# Substitutions in a nanobody against the antidote protein HigA

The surface our nanobody covers is a largely hydrophobic patch of helices and connecting loops, with charged residues at its edges. It belongs to a bacterial addiction module antidote protein of the HigA family.

Here is the target: MSNKTAAIHPGEILREEFMRPMGISGYALAKGLHFLGIYEVVREERGISADTAIRLGKYFGLPAQFWLNLQNEYDLRLAEGSGAGKRVKPRSVETQARSRINS

And here is the starting nanobody: EVQLLESGGGEVQPGGSLRLSCAASGFTLDAVRLSWYRQAPGKQREWVSVILPSGSTYYAESVKGRFTISRDNAKNTLYLQMSSLRAEDTAVYYCVRLEADPDDDDVVFTDYWGQGTLVTVKP

Structure prediction before any mutation:
């Protein structure tokens, strides 16, 4: 069973799961990251780039991949909600018996 | 003092299941960030899973769908339920808590690591 789930911006996770519980201000975070653009991430106006993910990973002690996965999940949910891939026929095992030959 | 003690490791057949436990003392588990990491012989430690203060859970791609992180606040214990185990899951598994101590414009972080519990998936 699947339900439509609102896409959760990585900035919400950063703000509500990391900054707020740890008492970390936007100023302290921007200073610690050496990146003023983090304010836009916290306000959900900017996504997490690879550069930002590396900075957040070092700062919070989770791998950069954690942050990139949050961004990827957000992007994927937005794209699915916009109908991306709706017209693309999925590959089938029975239909794709010759996929190594027919592709 | 903050202490984390992992248990539940052992040998298991491929495709098998195992539940790891992490008993916490010196703090309560509710509303904190807790993680599992693992280190295979000769490899760097890798992140496995995290449970965030809200209870939201996230997983490394290599374990997604096979592992489940959870916590029992009454027992002050973090769990990692592992299923469909594979040879590449062989590692020492660590329970980790991150603590932040903000002071004006700065933050001091402290990582608390357990001693680890060994999981061996037989060939």
């Amino acid at each position: 069973m699947s339900n439509k789930t609102a896409a959760i911006h990585p900035g919400e996770i950063l703000r509500e799961e990391f900054m707020r519980p740890m008492g970390i201000s936007g100023y302290a975070l921007a200073k610690g990251l050496h990146f003023l653009g983090i304010y836009e991430v916290v306000r959900e106006e900017r996504g997490i780039s690879a550069d930002t993910a590396i900075r957040l990973g070092k700062y919070f002690g989770l791998p950069a991949q954690f942050w990139l996965n949050l961004q990827n999940e957000y992007d994927l949910r937005l794209a699915e909600g916009s109908g991306a891939g709706k017209r693309v026929k999925p590959r089938s095992v029975e239909t794709q018996a010759r996929s190594r030959i027919n592709s | 003092e903050v202490q984390l003690l992992e248990s539940g490791g052992g040998e298991v057949q491929p495709g098998g299941s195992l539940r790891l436990s992490c008993a916490a003392s010196g703090f309560t588990l509710d509303a904190v960030r807790l993680s599992w990491y693992r280190q295979a012989p000769g490899k760097q430690r890798e992140w496995v899973s995290v449970i965030l203060p809200s209870g939201s859970t996230y997983y490394a791609e290599s374990v997604k769908g096979r592992f489940t992180i959870s916590r029992d606040n009454a027992k002050n214990t973090l769990y990692l339920q592992m299923s469909s185990l594979r040879a590449e899951d062989t590692a020492v598994y660590y329970c980790v808590r991150l603590e932040a101590d903000p002071d004006d414009d700065d933050v001091v972080f402290t990582d608390y690591w357990g001693q680890g519990t060994l999981v061996t998936v037989k060939p």

Numbering runs sequentially along each chain, not by an antibody scheme. All structures and outcomes here are a model's predictions rather than measurements, and real binding may differ.

At the start, CDR2 lies against the target's Glu17, Phe18 and Phe66, while CDR1 and the framework meet its stretch from Phe60 to Phe66. CDR3 reaches across the target's Met22, Ile24, Lys31 and Tyr59. Each design is built on the current lead and compared with it.

1. We begin with serine 54 to threonine, in CDR2, which is expected to enhance affinity. Serine hydrogen-bonds to the target's Glu17; threonine keeps that bond and also rests against the glutamate, plausibly through its extra methyl group. Nearby, the binder's Ser56 gains its own hydrogen bond to Glu17. This design becomes the current lead.

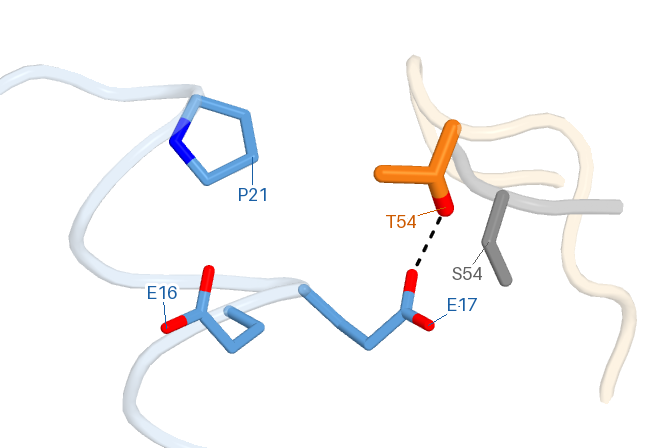
Serine 54 to threonine, with the old side chain gray, the new one orange, and the target's Glu16, Glu17 and Pro21 blue. Dashes in these pictures mark polar contacts in a single prediction; only those that persist from model to model count as bonds in the text.

2. Alanine 100 to valine and phenylalanine 109 to leucine, both in CDR3, give a design predicted to bind far more weakly. The nanobody shifts, and position 100 leaves the target's Met22 for Tyr59 and Phe60. Where phenylalanine lies against the target's Met22, Ile24 and Tyr59, leucine only grazes Tyr59, Phe60 and Gly61. This design cannot separate the two effects.

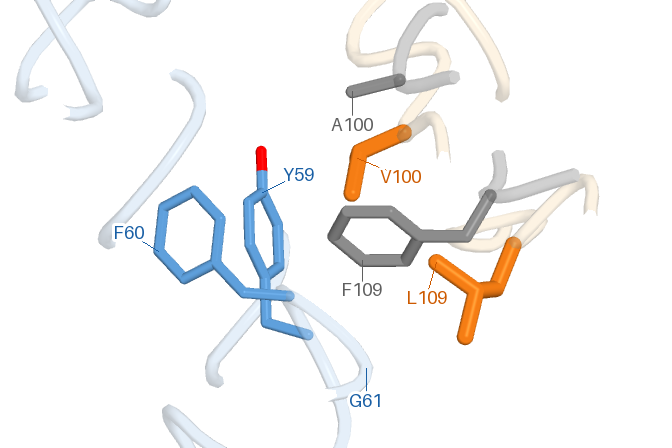
Alanine 100 to valine and phenylalanine 109 to leucine, overlaid in the new pose by target Tyr59, Phe60 and Gly61.

3. With phenylalanine 109 to tyrosine, the nanobody is much less likely to bind, by the model. No reliable placement emerges, so we have no new contacts to read. Perhaps the added hydroxyl is hard to accommodate among the target's Met22, Ile24 and Tyr59.

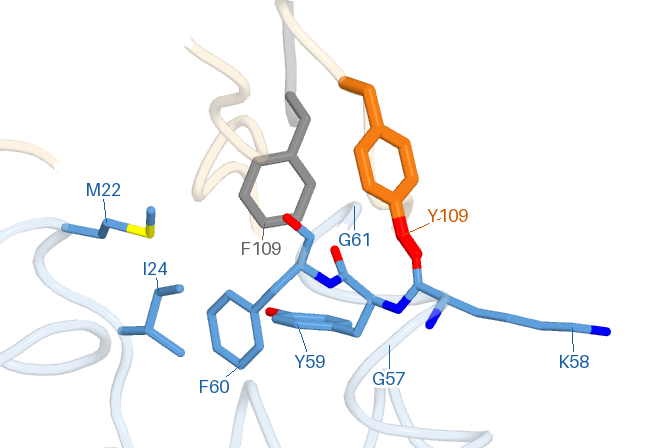
Phenylalanine 109 to tyrosine, with target residues including Met22, Ile24 and Tyr59.

4. Phenylalanine 109 to leucine, on its own, is predicted to be very harmful. Leucine touches the target's Tyr59 and Phe60 but gives up Met22 and Ile24, and the binder's Pro102 comes away from target Gly23. Hydrophobicity alone seems insufficient here; the ring's reach and flat shape probably matter.

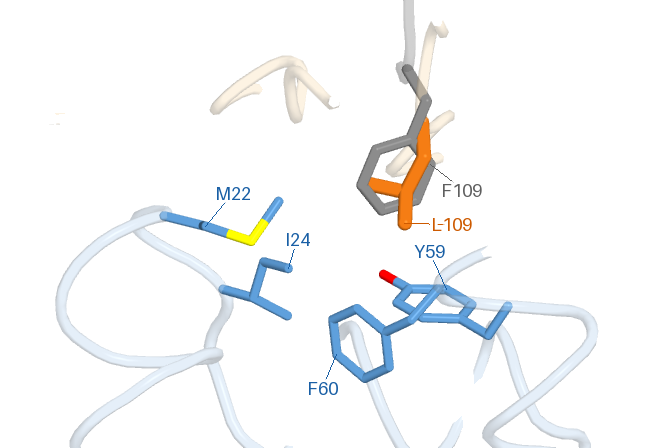
Phenylalanine 109 to leucine, among the target's Met22, Ile24, Tyr59 and Phe60.

5. Pairing alanine 100 to valine with valine 107 to threonine is expected to reduce affinity sharply. In the current lead, these CDR3 positions cover the target's Met22 and Ile24, respectively. The model cannot place the new design with confidence, so contacts do not tell us which substitution is responsible.

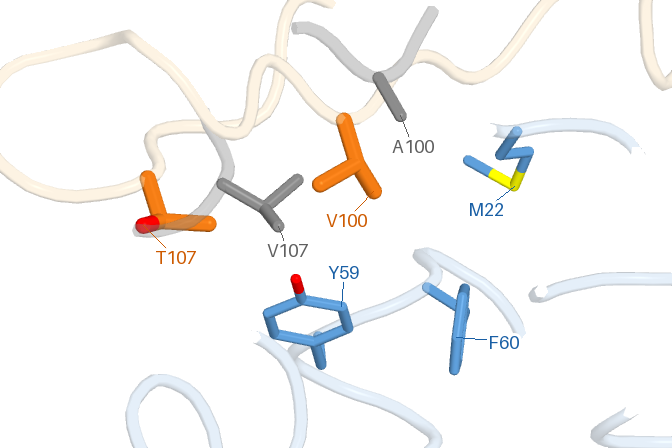
Alanine 100 to valine and valine 107 to threonine, overlaid near target Met22, Tyr59 and Phe60.

6. Alanine 31 to glycine and alanine 100 to valine give a design predicted to bind more tightly. Position 31, in CDR1, makes no consistent contact before or after. Valine 100 keeps alanine's contact with the target's Met22 and adds Ile24, while the binder's Arg33 also reaches Met22. Fuller hydrophobic packing is a plausible reason, though glycine could act through loop flexibility, and neither substitution is isolated. Both join Thr54 in the current lead.

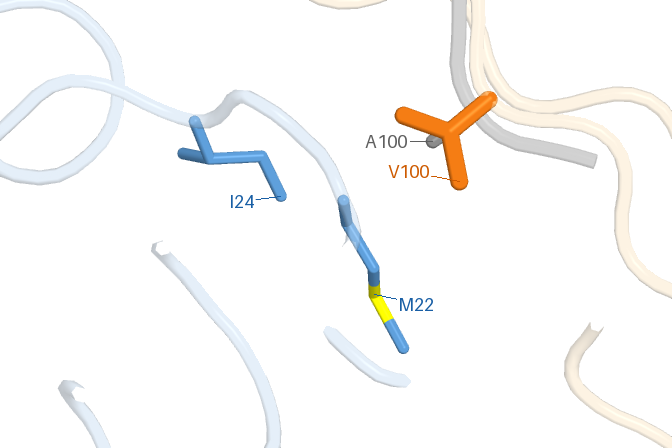
Alanine 100 to valine, beside the target's Met22 and Ile24.

7. Now take aspartate 105 to glutamate with valine 107 to threonine, both in CDR3: by the model, this design is far less likely to bind. Position 105 trades a backbone hydrogen bond to the target's Lys31 for a salt bridge. Position 107 moves from the target's Ile24 to Tyr59, and the binder's Val100 loses Ile24 too. The new charge pair apparently cannot make up for that lost packing.

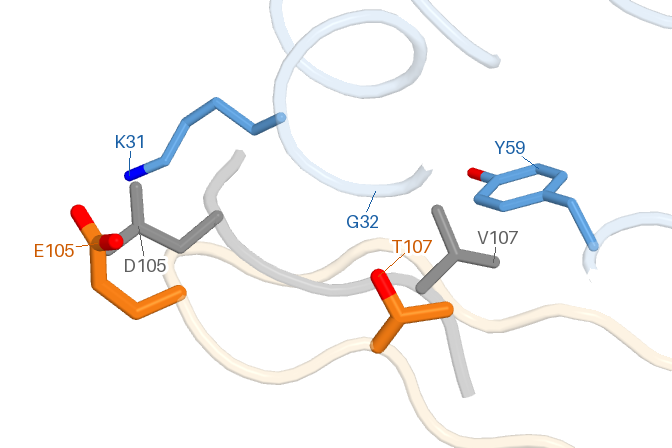
Aspartate 105 to glutamate and valine 107 to threonine, overlaid near target Lys31, Gly32 and Tyr59.

8. Together, valine 107 to threonine and phenylalanine 109 to leucine are predicted to be strongly harmful. Both original side chains lean on the target's Ile24, and neither replacement does. Threonine settles on target Tyr59, while leucine merely brushes Tyr59 through Gly61. That suggests CDR3 is losing a hydrophobic anchor.

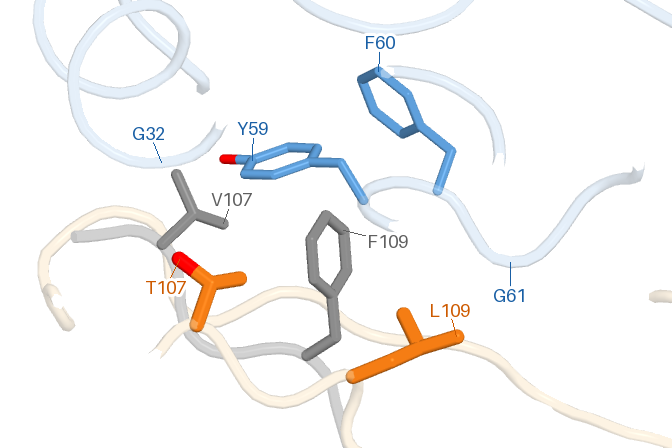
Valine 107 to threonine and phenylalanine 109 to leucine, overlaid near target Gly32, Tyr59, Phe60 and Gly61.

9. Proline 53 to tyrosine, in CDR2, combined with phenylalanine 109 to leucine, is expected to reduce affinity greatly. Tyrosine meets the target's Pro21, as proline does. Leucine exchanges the target's Ile24 and Tyr59 for Gly61, and the binder's Val100 loses Met22 and Ile24. Given design 4, leucine could account for this, leaving tyrosine's own effect unknown.

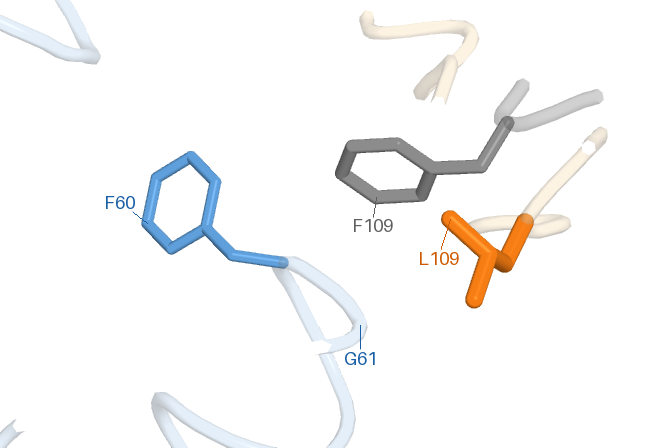
Phenylalanine 109 to leucine, overlaid beside the target's Phe60 and Gly61.

10. Leucine 98 to glutamine, in CDR3, is predicted to be harmless, with no clear gain. Neither side chain holds a steady contact with the target, which may be why a polar amide is tolerated. The binder's Arg33 loses target Leu62, and its Phe109 loses target Ile24, so a lost contact is not always costly. The current lead keeps leucine.

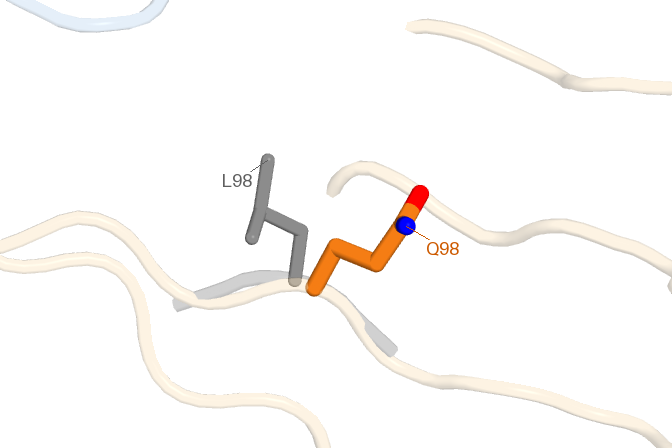
Leucine 98 to glutamine, with no target residue close enough to draw.

11. Changing serine 56 to phenylalanine, in CDR2, leaves the nanobody much less likely to bind, by the model. Serine's hydrogen bond to the target's Glu17 disappears, the ring only skims target Ile8 and Glu17, and the nanobody shifts. A carboxylate is presumably better served by a small hydroxyl than by a bulky nonpolar ring.

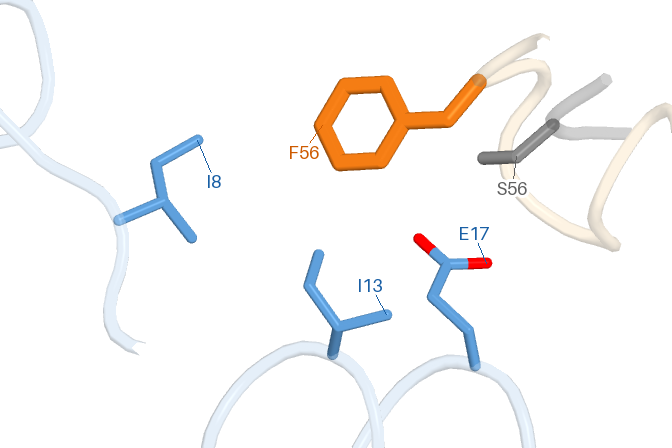
Serine 56 to phenylalanine, with the target's Ile8, Ile13 and Glu17.

12. With valine 100 to arginine, the design is predicted to bind much more weakly. Arginine keeps the target's Ile24 but loses Met22, and the binder's Arg33 and Pro102 lose target Met22 and Gly23, respectively. A long, charged side chain probably fits poorly on a greasy patch that accepts alanine and valine.

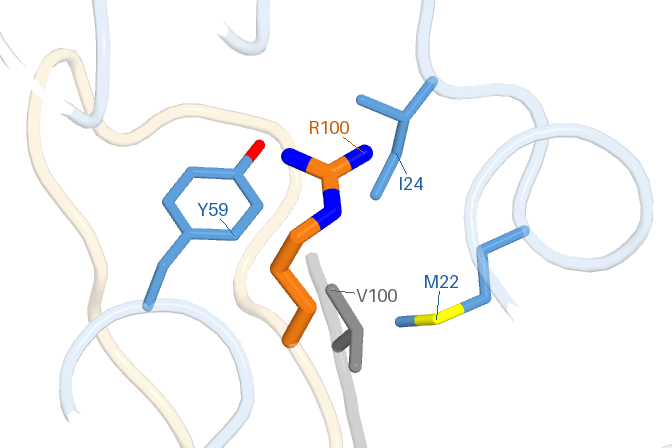
Valine 100 to arginine, overlaid among the target's Met22, Ile24 and Tyr59.

13. Phenylalanine 109 to leucine, now alone on the current lead with Gly31 and Val100, is expected to reduce affinity steeply. Leucine sits on the target's Phe60 instead of Ile24 and Tyr59, and the binder's Val100 slides from Met22 and Ile24 to Tyr59. The ring may therefore help position its neighbours in the loop.

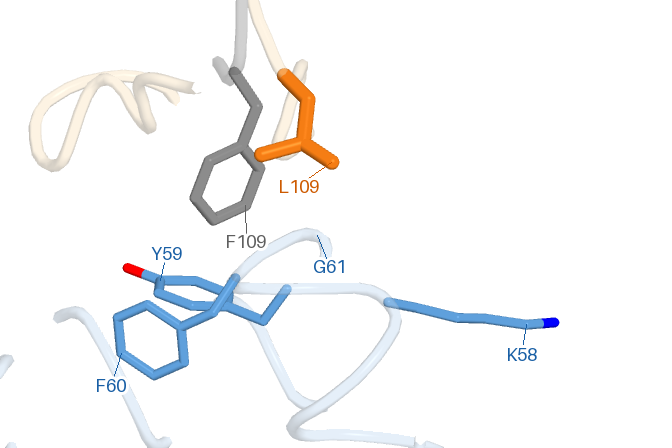
Phenylalanine 109 to leucine, overlaid beside the target's Lys58 through Gly61.

14. The combination of serine 56 to alanine and aspartate 105 to serine is predicted to be very harmful. Alanine has no hydroxyl to offer the target's Glu17, and position 105 loses its backbone hydrogen bond to target Lys31. Only faint contacts remain at both sites, and either loss could matter.

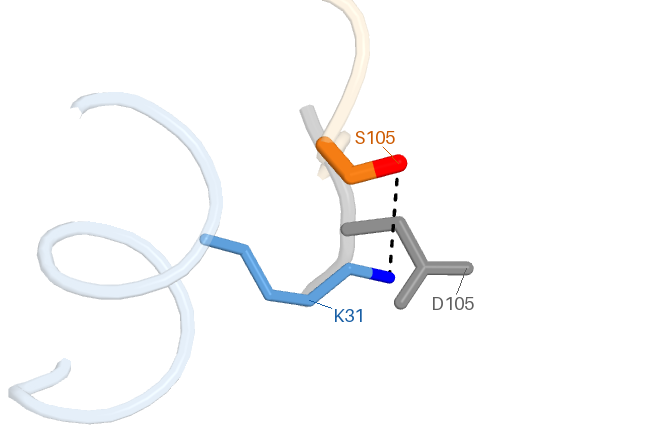
Aspartate 105 to serine, overlaid beside the target's Lys31.

15. Aspartate 105 to glutamate, by itself, gives a design predicted to bind far more weakly. The charge is unchanged, yet the backbone hydrogen bond to the target's Lys31 fades to a glancing touch. The longer side chain may alter the loop's shape, but the contacts do not fully explain so large an effect.

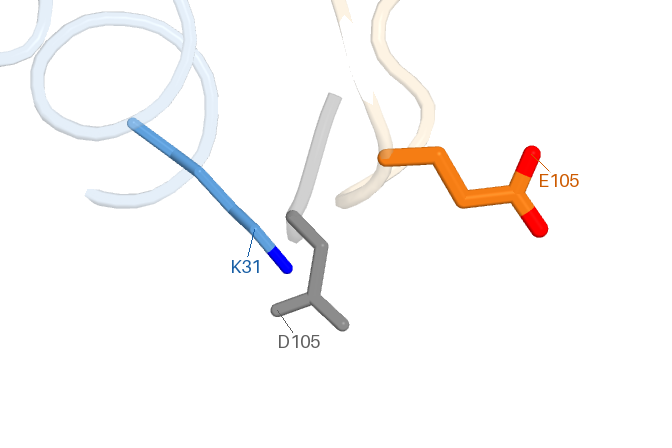
Aspartate 105 to glutamate, overlaid beside the target's Lys31.

16. Valine 107 to threonine, alone, makes the nanobody far less likely to bind, by the model. The two side chains have similar shapes, but a hydroxyl replaces a methyl. Position 107 leaves the target's Ile24 for Tyr59, the pose changes, and the binder's Arg33 loses target Met22 and Leu62. We can infer that Ile24 prefers a fully nonpolar partner here.

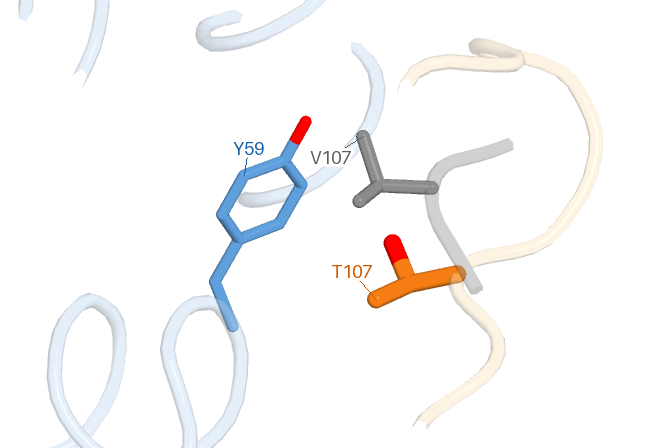
Valine 107 to threonine, overlaid beside the target's Tyr59.

The best overall is design 6, carrying alanine 31 to glycine, serine 54 to threonine and alanine 100 to valine. It is predicted to bind far more tightly than the starting nanobody, with a confidently modelled interface.

Its sequence is: EVQLLESGGGEVQPGGSLRLSCAASGFTLDGVRLSWYRQAPGKQREWVSVILPTGSTYYAESVKGRFTISRDNAKNTLYLQMSSLRAEDTAVYYCVRLEVDPDDDDVVFTDYWGQGTLVTVKP

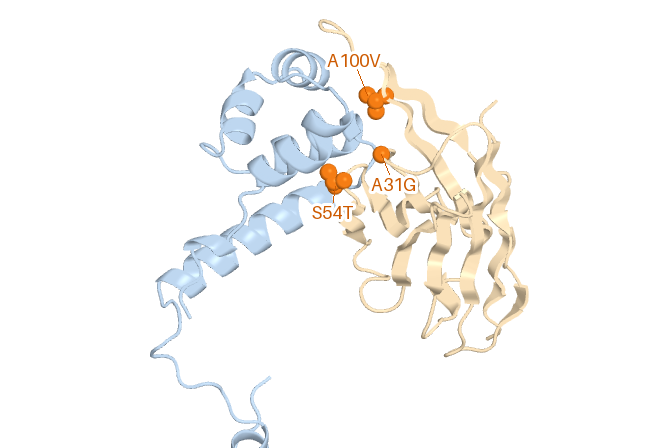
The final complex, with the target pale blue, the binder pale orange, and side chains that differ from the start as orange spheres.

So what does this target want from a binder? The predictions favor nonpolar CDR3 side chains over its Met22, Ile24 and Tyr59: a compact one at 100, valine at 107 and phenylalanine at 109. At the charged edges, they favor the binder's Thr54 and Ser56 offering hydroxyls to target Glu17, and its Asp105 beside target Lys31.

Other binder residues support the modelled interface but are never varied. Asp106 forms a salt bridge with target Lys31, Arg33 and Tyr37 hydrogen-bond to the target's backbone at Phe60 and Gly61, and Trp47 and Tyr58 cover its Phe66.

In the binder, the predictions argue against arginine at 100, threonine at 107, leucine or tyrosine at 109, glutamate at 105 and phenylalanine at 56. Several of those look conservative on paper, so on this surface, match the length, shape and polarity of each side chain closely.